A protein surface that mixes greasy side chains with charged and polar ones sets a binder a double task: cover the hydrophobic parts closely, and leave no polar group cut off from water without a partner. The site on this NYN domain-containing protein from Rhodobacterales was such a surface, with tryptophan, methionine and leucines lying among aspartates, lysine and glutamine. The binder was a nanobody, and each variant was made from the current lead and compared with it. All structures and effects on binding were computed, and none was measured.

The target sequence: MRRSKAPENWAVVDGSNILHWREGIPDIATVREVVDALTASGLTPGVVFDANVGYKISDRYMNYKALASLLGLPVDRVMVAPKGTPADPLILQVARDLGATIVTNDRFRDWVDDYPNVLQAKELVQGGYRNGTLWLAL

The starting nanobody: DVQLVESGGGLVQPGGSLRLSCVASGFNLIFFANGWVRQAPGKGLEWVSEIDVLSKTSYADSVKGRFAISRDNAKNTLYLQMNRLKPEDTAVYYCARGENDGSSFDYAGQGTQVTVSS

Here is the predicted structure of the unmutated complex.
Amino acid sequence: MRRSKAPENWAVVDGSNILHWREGIPDIATVREVVDALTASGLTPGVVFDANVGYKISDRYMNYKALASLLGLPVDRVMVAPKGTPADPLILQVARDLGATIVTNDRFRDWVDDYPNVLQAKELVQGGYRNGTLWLAL
Amino acid sequence: DVQLVESGGGLVQPGGSLRLSCVASGFNLIFFANGWVRQAPGKGLEWVSEIDVLSKTSYADSVKGRFAISRDNAKNTLYLQMNRLKPEDTAVYYCARGENDGSSFDYAGQGTQVTVSS
């Protein structure tokens, strides 16, 4: 009988930040590429978007089920922040409670006092594109 | 295989307390709103309590001040502390998963019976 593995290696992806990593153009395929790279690295990605993501990519609101379909993820791996609510506290809550690596180029400066232990860790993974190729500072 | 498994129900006298637990598997509670609904004998489903993705709690008027919802995200477990129980609290209690931006539930467990009787 195979013994159950230790806790999952979660990565929480700041989807709305990453959406613009390729030349500042909002593109869901960029988020998918990041998700695939994290999975290949042995992490378990969950993606958080703000409520405006659907308008940026398709000119309409999109819920988490539609976004999960576009990303090829189970619906329990994608969150959309409630309208009028920033995504940042959701991202930081997941990182704190699951011990997740955070993938974003955002520094969360407005949240330092609320989430000091999370924001001091090496768990902020930055990335971008270099000559058309995704890089992540894993 | 998403599962929600409720436990902690039982027979209790009026004024007593029970703590319900709901263990989730196949997904993490932190990514969803989570809540409790109940069904009294011969009645429809009644919303009882909810904890949203930002950990903000809300309660039906009939239980406010007596019930407390909480979750332990590291254990993937939702709780309902029920105090000062009344006979009208007799029901099957279901743990539920909902939309992360609303109170609509899209998944529920099989339930645990709570009976409040002298």

Residues are numbered sequentially along each chain, not by an antibody scheme.

The first variant changed the nanobody's Asn28 to Ser and Phe31 to Leu, both in its first binding loop, CDR1. Both original residues rested against target Trp10, and Phe31 also reached target Met79. By the model, the variant was far less likely to bind, and it was dropped. No reliable bound structure emerged. Losing an aromatic ring beside Trp10 may have hurt, but the two mutations could not be judged separately.

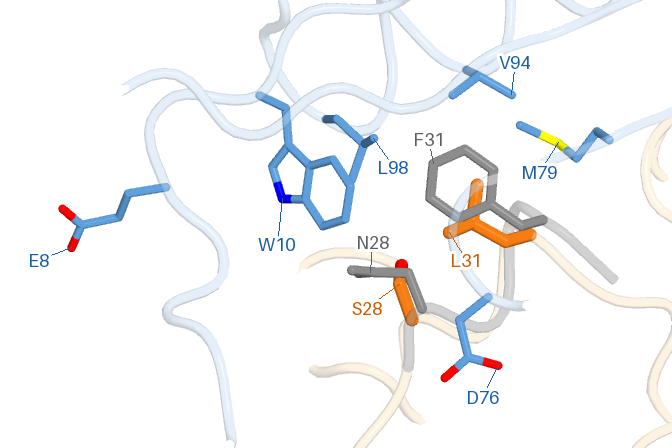
Phe31 to Leu and Asn28 to Ser near target Trp10 and Met79, with old side chains in gray, new ones in orange and target residues in blue. These views use one predicted model apiece and draw its polar contacts as dashes; the text counts only contacts that most of the models share.

Next came Phe27 to Met in CDR1 with Leu54 to Asp in CDR2. Phe27 had touched target Asp76, while Leu54 lay against target Pro89 and Leu90. The modelled interaction got weaker, and the pair was set aside. The nanobody could not be placed with confidence. Either mutation could have been responsible, though a carboxylate on a hydrophobic patch was a plausible liability, since charges are costly to strip of water.

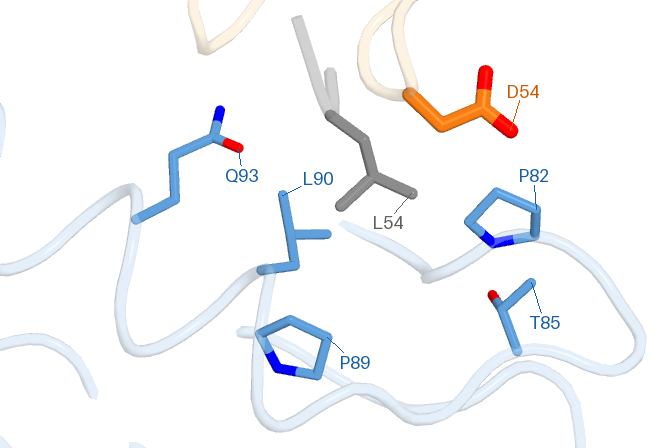
Leu54 to Asp beside target Pro82, Thr85, Pro89 and Leu90.

Phe31 to Val, made alone, replaced the ring that met target Trp10 and Met79. The modelled interaction weakened sharply, so Phe31 stayed, and no dependable pose was found for the variant. Valine is hydrophobic too, so the position probably needed the reach and broad face of phenylalanine as well as its greasiness.

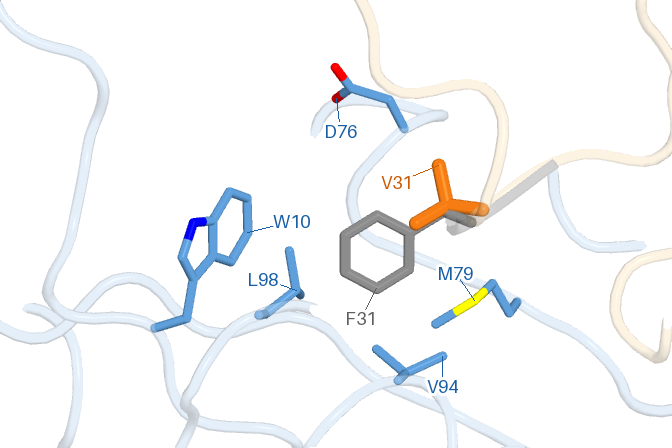
Phe31 to Val with target Trp10, Met79, Val94 and Leu98.

In CDR3, Asn100 to Gly removed a side chain that leaned on target Tyr64 and Met79. The model found binding about as likely as before, and the starting design remained the current lead. Glycine only grazed target Tyr64 and Val80, and the hydrogen bond from nanobody Ser55 to target Gln93 disappeared. The asparagine had apparently contributed little.

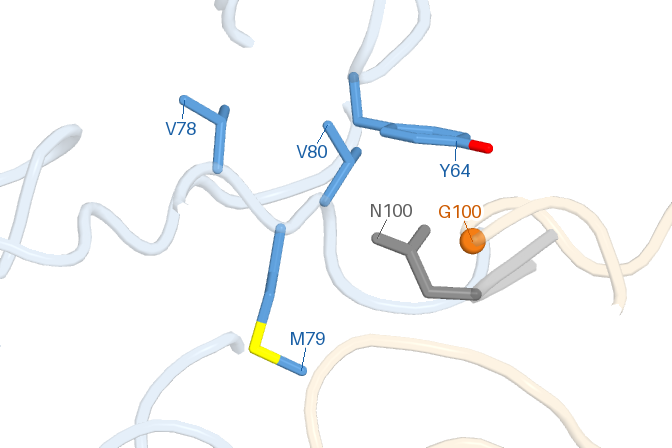
Asn100 to Gly near target Tyr64, Val78, Met79 and Val80.

Phe32 to Trp enlarged a CDR1 ring that sat against target Tyr64 and Asp76. This variant was less likely to bind, by the model, and was discarded. There was no trustworthy complex to inspect, but the bulkier indole may not have fitted the space that phenylalanine occupied.

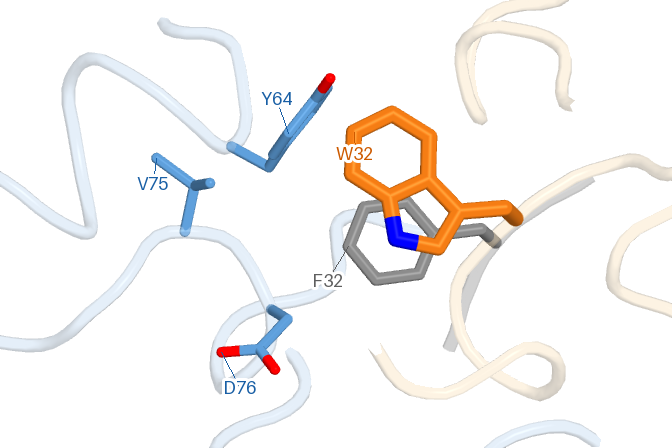
Phe32 to Trp beside target Tyr64, Val75 and Asp76.

Ser55 to Gly, in CDR2, took away the serine that hydrogen-bonded to target Gln93. The modelled interaction was essentially unchanged, and the mutation was not kept. Glycine made no lasting contact, which suggested that the bond had been worth little, as often happens when water can serve as a substitute partner.

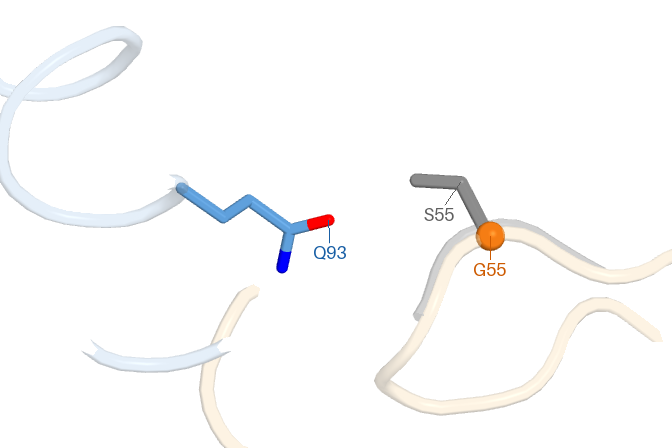
Ser55 to Gly opposite target Gln93.

Asn100 to Gln lengthened the CDR3 side chain next to target Tyr64 and Met79 by one methylene group. The modelled interaction got much stronger, and this variant became the current lead. Gln100 kept both contacts and added hydrogen bonds to the backbone of target Val78 and Val80. The extra length probably brought the amide within reach of that strand. An amide can both donate and accept hydrogen bonds, making it a natural partner for backbone NH and carbonyl groups.

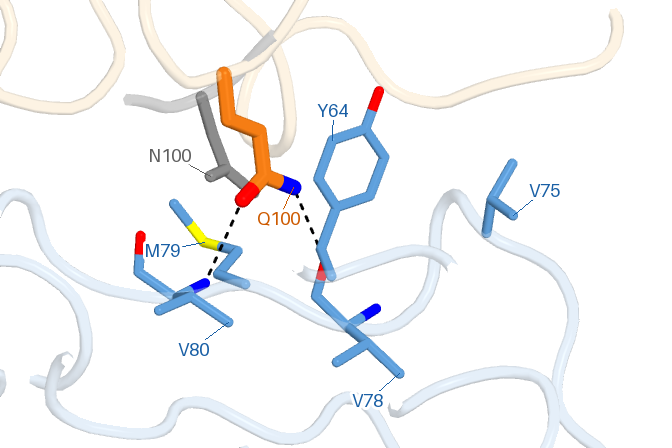
Asn100 to Gln with target Tyr64, Val78, Met79 and Val80.

On that background, Phe27 to Asn was paired with Val53 to Ile. Phe27 had lain against target Asp76. Val53, in CDR2, had touched target Met79, Pro82 and Leu90 and made a backbone hydrogen bond to Gln93. Binding became more likely, by the model, and both mutations joined Gln100 in the current lead. Asn27 still met Asp76, while Ile53 retained the Leu90 contact and the backbone bond. Nearby, nanobody Asn28 gained a hydrogen bond to target Asp76, Ile30 gained packing against target Leu98, and Phe31 reached target Arg77. A small polar residue may have suited the aspartate better and let CDR1 settle, but neither mutation was tested alone.

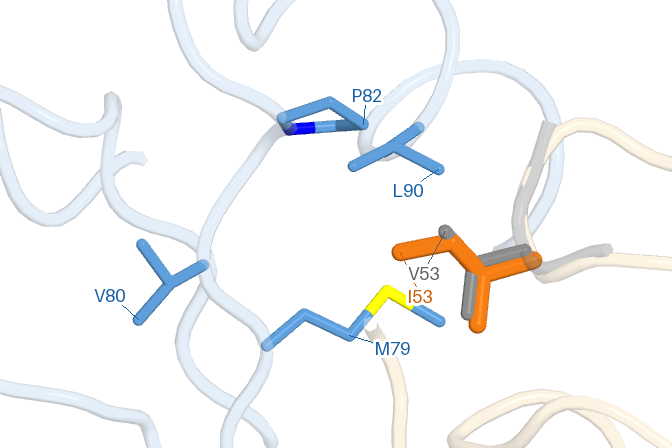
Val53 to Ile near target Met79, Val80, Pro82 and Leu90.

Leu54 to Val shortened a CDR2 side chain that now covered target Pro82, Thr85 and Leu90. The modelled interaction got weaker, and leucine was retained. Valine still touched Pro82 and Leu90 but no longer Thr85, so it was probably too short to span the patch.

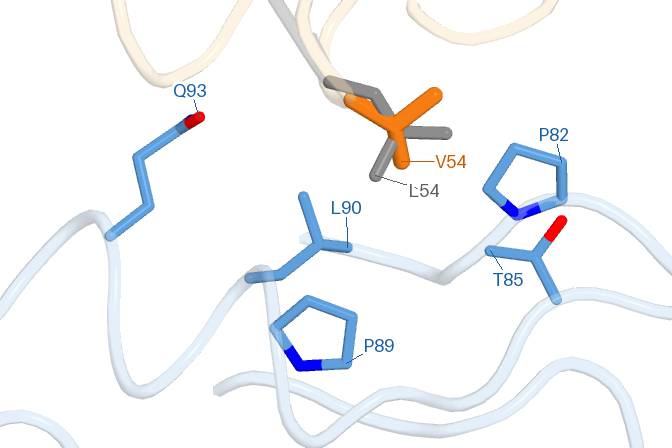
Leu54 to Val beside target Pro82, Thr85 and Leu90.

Phe31 to Lys and Phe32 to Ile replaced the neighbouring CDR1 rings together. In the current lead, Phe31 contacted target Trp10, Asp76, Arg77 and Met79, and Phe32 contacted target Tyr64, Val75 and Asp76. The model rated this variant far less likely to bind, and it went no further. Its position on the target was uncertain. Losing two flat faces probably removed much of the packing, and lysine would have brought a positive charge near Arg77, though the share of each mutation was unknown.

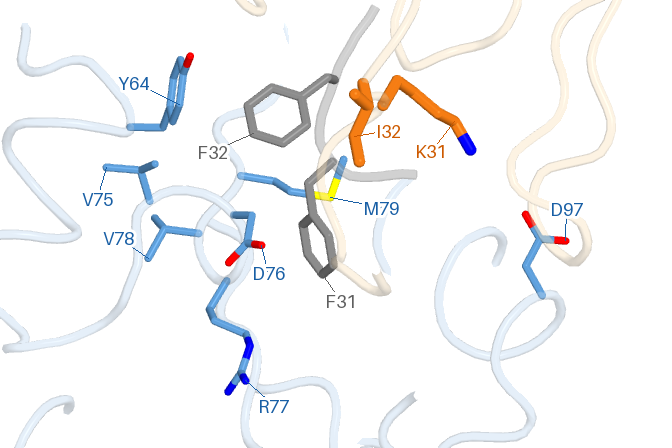
Phe31 to Lys and Phe32 to Ile with target Tyr64, Val75, Asp76, Arg77 and Met79.

In CDR3, Glu99 to Ile came with Gln100 to Arg. Glu99 had formed a hydrogen bond with target Tyr64 and a salt bridge with target Lys65, while Gln100 rested on Tyr64 and bonded to the backbone of target Val78 and Val80. The modelled interaction became much weaker, and the current lead stood. Ile99 found no stable partner, and Arg100 kept only the Tyr64 contact. CDR1 was affected too: Asn28 lost its hydrogen bonds to target Asp76, and Phe31 exchanged target Arg77 for Leu98. The combined loss of polar pairings was the likely cause.

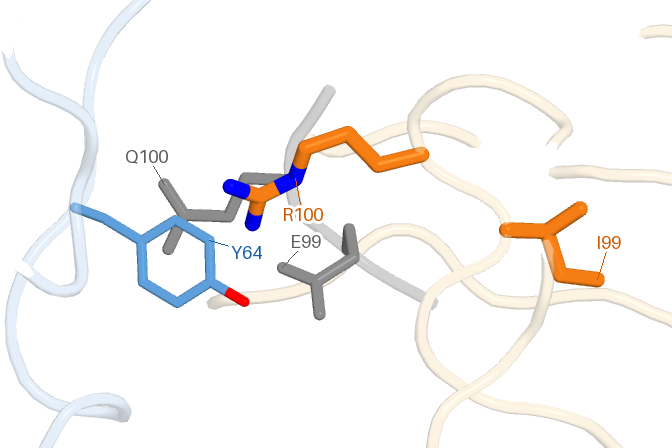
Gln100 to Arg and Glu99 to Ile near target Tyr64, with the old binder laid onto the new pose.

Another variant combined Phe32 to Met with Leu54 to Val. Phe32 had met target Tyr64, Val75 and Asp76, and Leu54 had met target Pro82, Thr85 and Leu90. By the model, binding was less likely, and neither mutation was carried forward. Met32 lost Val75, Val54 again lost Thr85, and nanobody Ile53 came away from Leu90, although Phe31 picked up target Gly46. Since Leu54 to Val had been unfavourable alone, the methionine's own effect remained unclear.

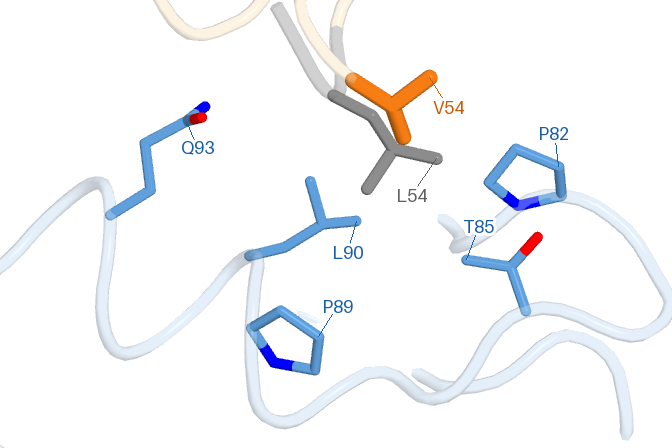
Leu54 to Val with target Pro82, Thr85, Pro89, Leu90 and Gln93.

Gln100 to Val put a short, branched hydrocarbon in place of the side chain that touched target Tyr64 and bonded to the backbone of Val78 and Val80. The result was a much weaker modelled interaction, so glutamine stayed. Valine preserved the Tyr64 contact but made neither hydrogen bond, supporting the idea that those bonds explained glutamine's advantage.

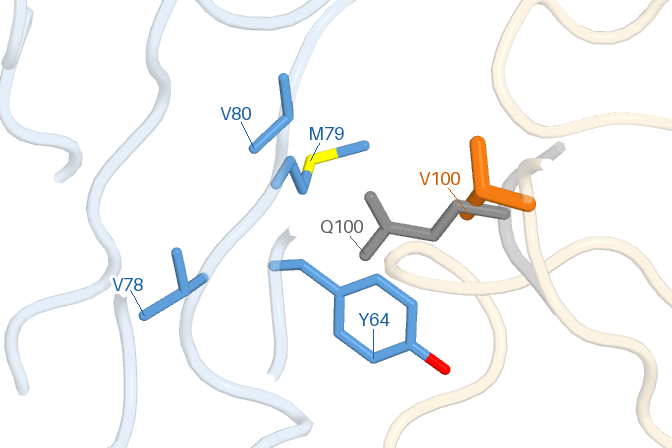
Gln100 to Val near target Tyr64, Val78, Met79 and Val80.

Leu29 to Ile altered a CDR1 residue with no persistent contact to the target. The model saw no real difference in the likelihood of binding, and the current lead was kept. Ile29 did not engage the target either. New contacts appeared from nanobody Asn28, Phe31 and Ile53 to target Asp76, Val78 and Met79, respectively, but apparently added little.

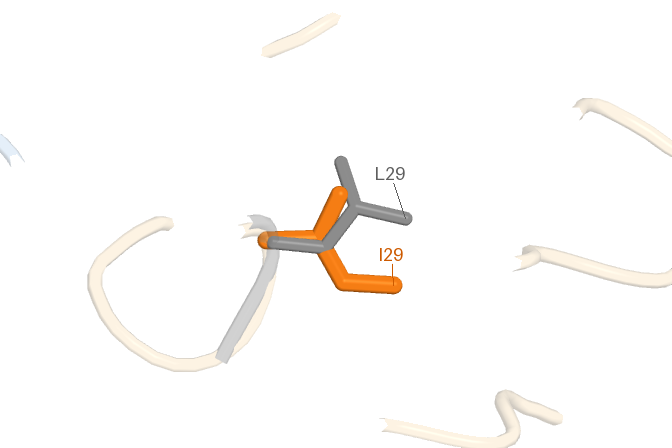
Leu29 to Ile, with no target residue close enough to be drawn.

Asn27 to Phe restored the starting residue beside target Asp76, and was combined with Gln100 to Trp, replacing the glutamine that met target Tyr64, Val78 and Val80. Binding was far less likely, by the model, and the variant was rejected. No convincing bound arrangement was found. Tryptophan is bulky and cannot reproduce an amide's paired hydrogen bonds, which may have been the problem, although the reversion at position 27 could also have contributed.

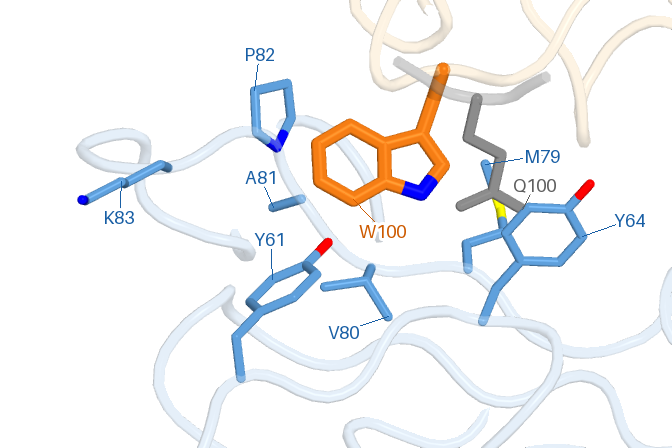
Gln100 to Trp among target Tyr61, Tyr64, Met79, Val80 and Pro82.

Ser58 to Ala removed a hydroxyl just beyond the CDR2 loop, at a position with no regular target partner. The modelled interaction held steady, and the mutation was not adopted. Alanine likewise stayed clear of the target, which probably explained the lack of effect.

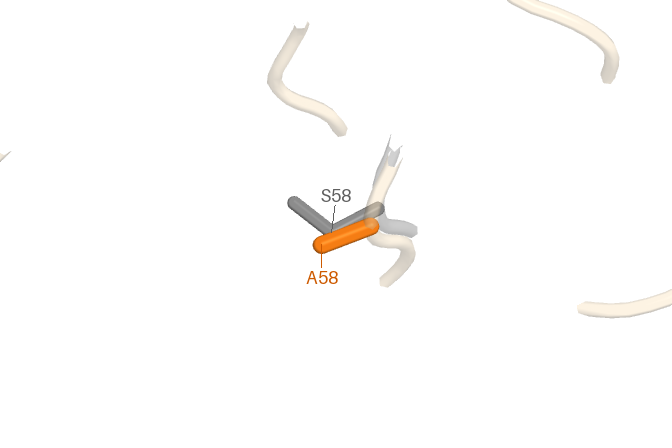
Ser58 to Ala, with no target residue near enough to appear.

The best design overall carried Phe27 to Asn, Val53 to Ile and Asn100 to Gln. By the model, it was far more likely to bind than the starting nanobody, and its interface was predicted with confidence.

Its sequence: DVQLVESGGGLVQPGGSLRLSCVASGNNLIFFANGWVRQAPGKGLEWVSEIDILSKTSYADSVKGRFAISRDNAKNTLYLQMNRLKPEDTAVYYCARGEQDGSSFDYAGQGTQVTVSS

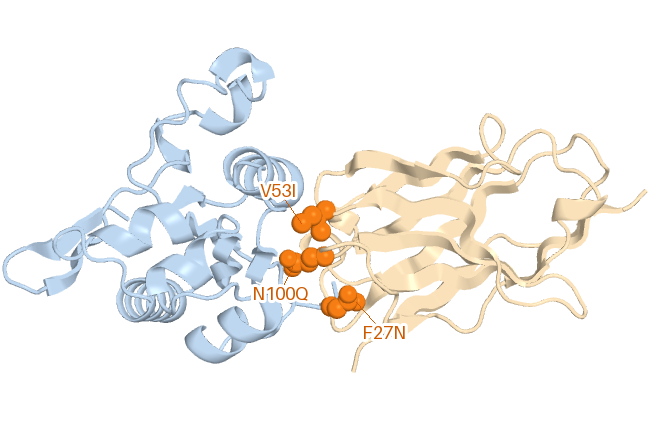
The whole final complex, with the target in pale blue, the nanobody in pale orange and the side chains of Asn27, Ile53 and Gln100 as orange spheres.

For this target, the predictions most clearly favored glutamine at nanobody position 100, an amide long enough to hydrogen-bond to the backbone of target Val78 and Val80. They also favored phenylalanines at 31 and 32, the first against target Trp10 and Met79 and the second against Tyr64 and Val75, and a leucine at 54 spanning target Pro82, Thr85 and Leu90. Asn27 beside target Asp76 and Ile53 on target Leu90 were preferred as a pair. Glu99 offered a charge partner for target Lys65, though its value was never isolated, while positions 29, 55 and 58 tolerated the mutations tried. The things to avoid, by the model, were shrinking the hydrophobic side chains at 31 and 54, enlarging the ring at 32, and giving up the backbone hydrogen bonds at 100 for grease, bulk or charge.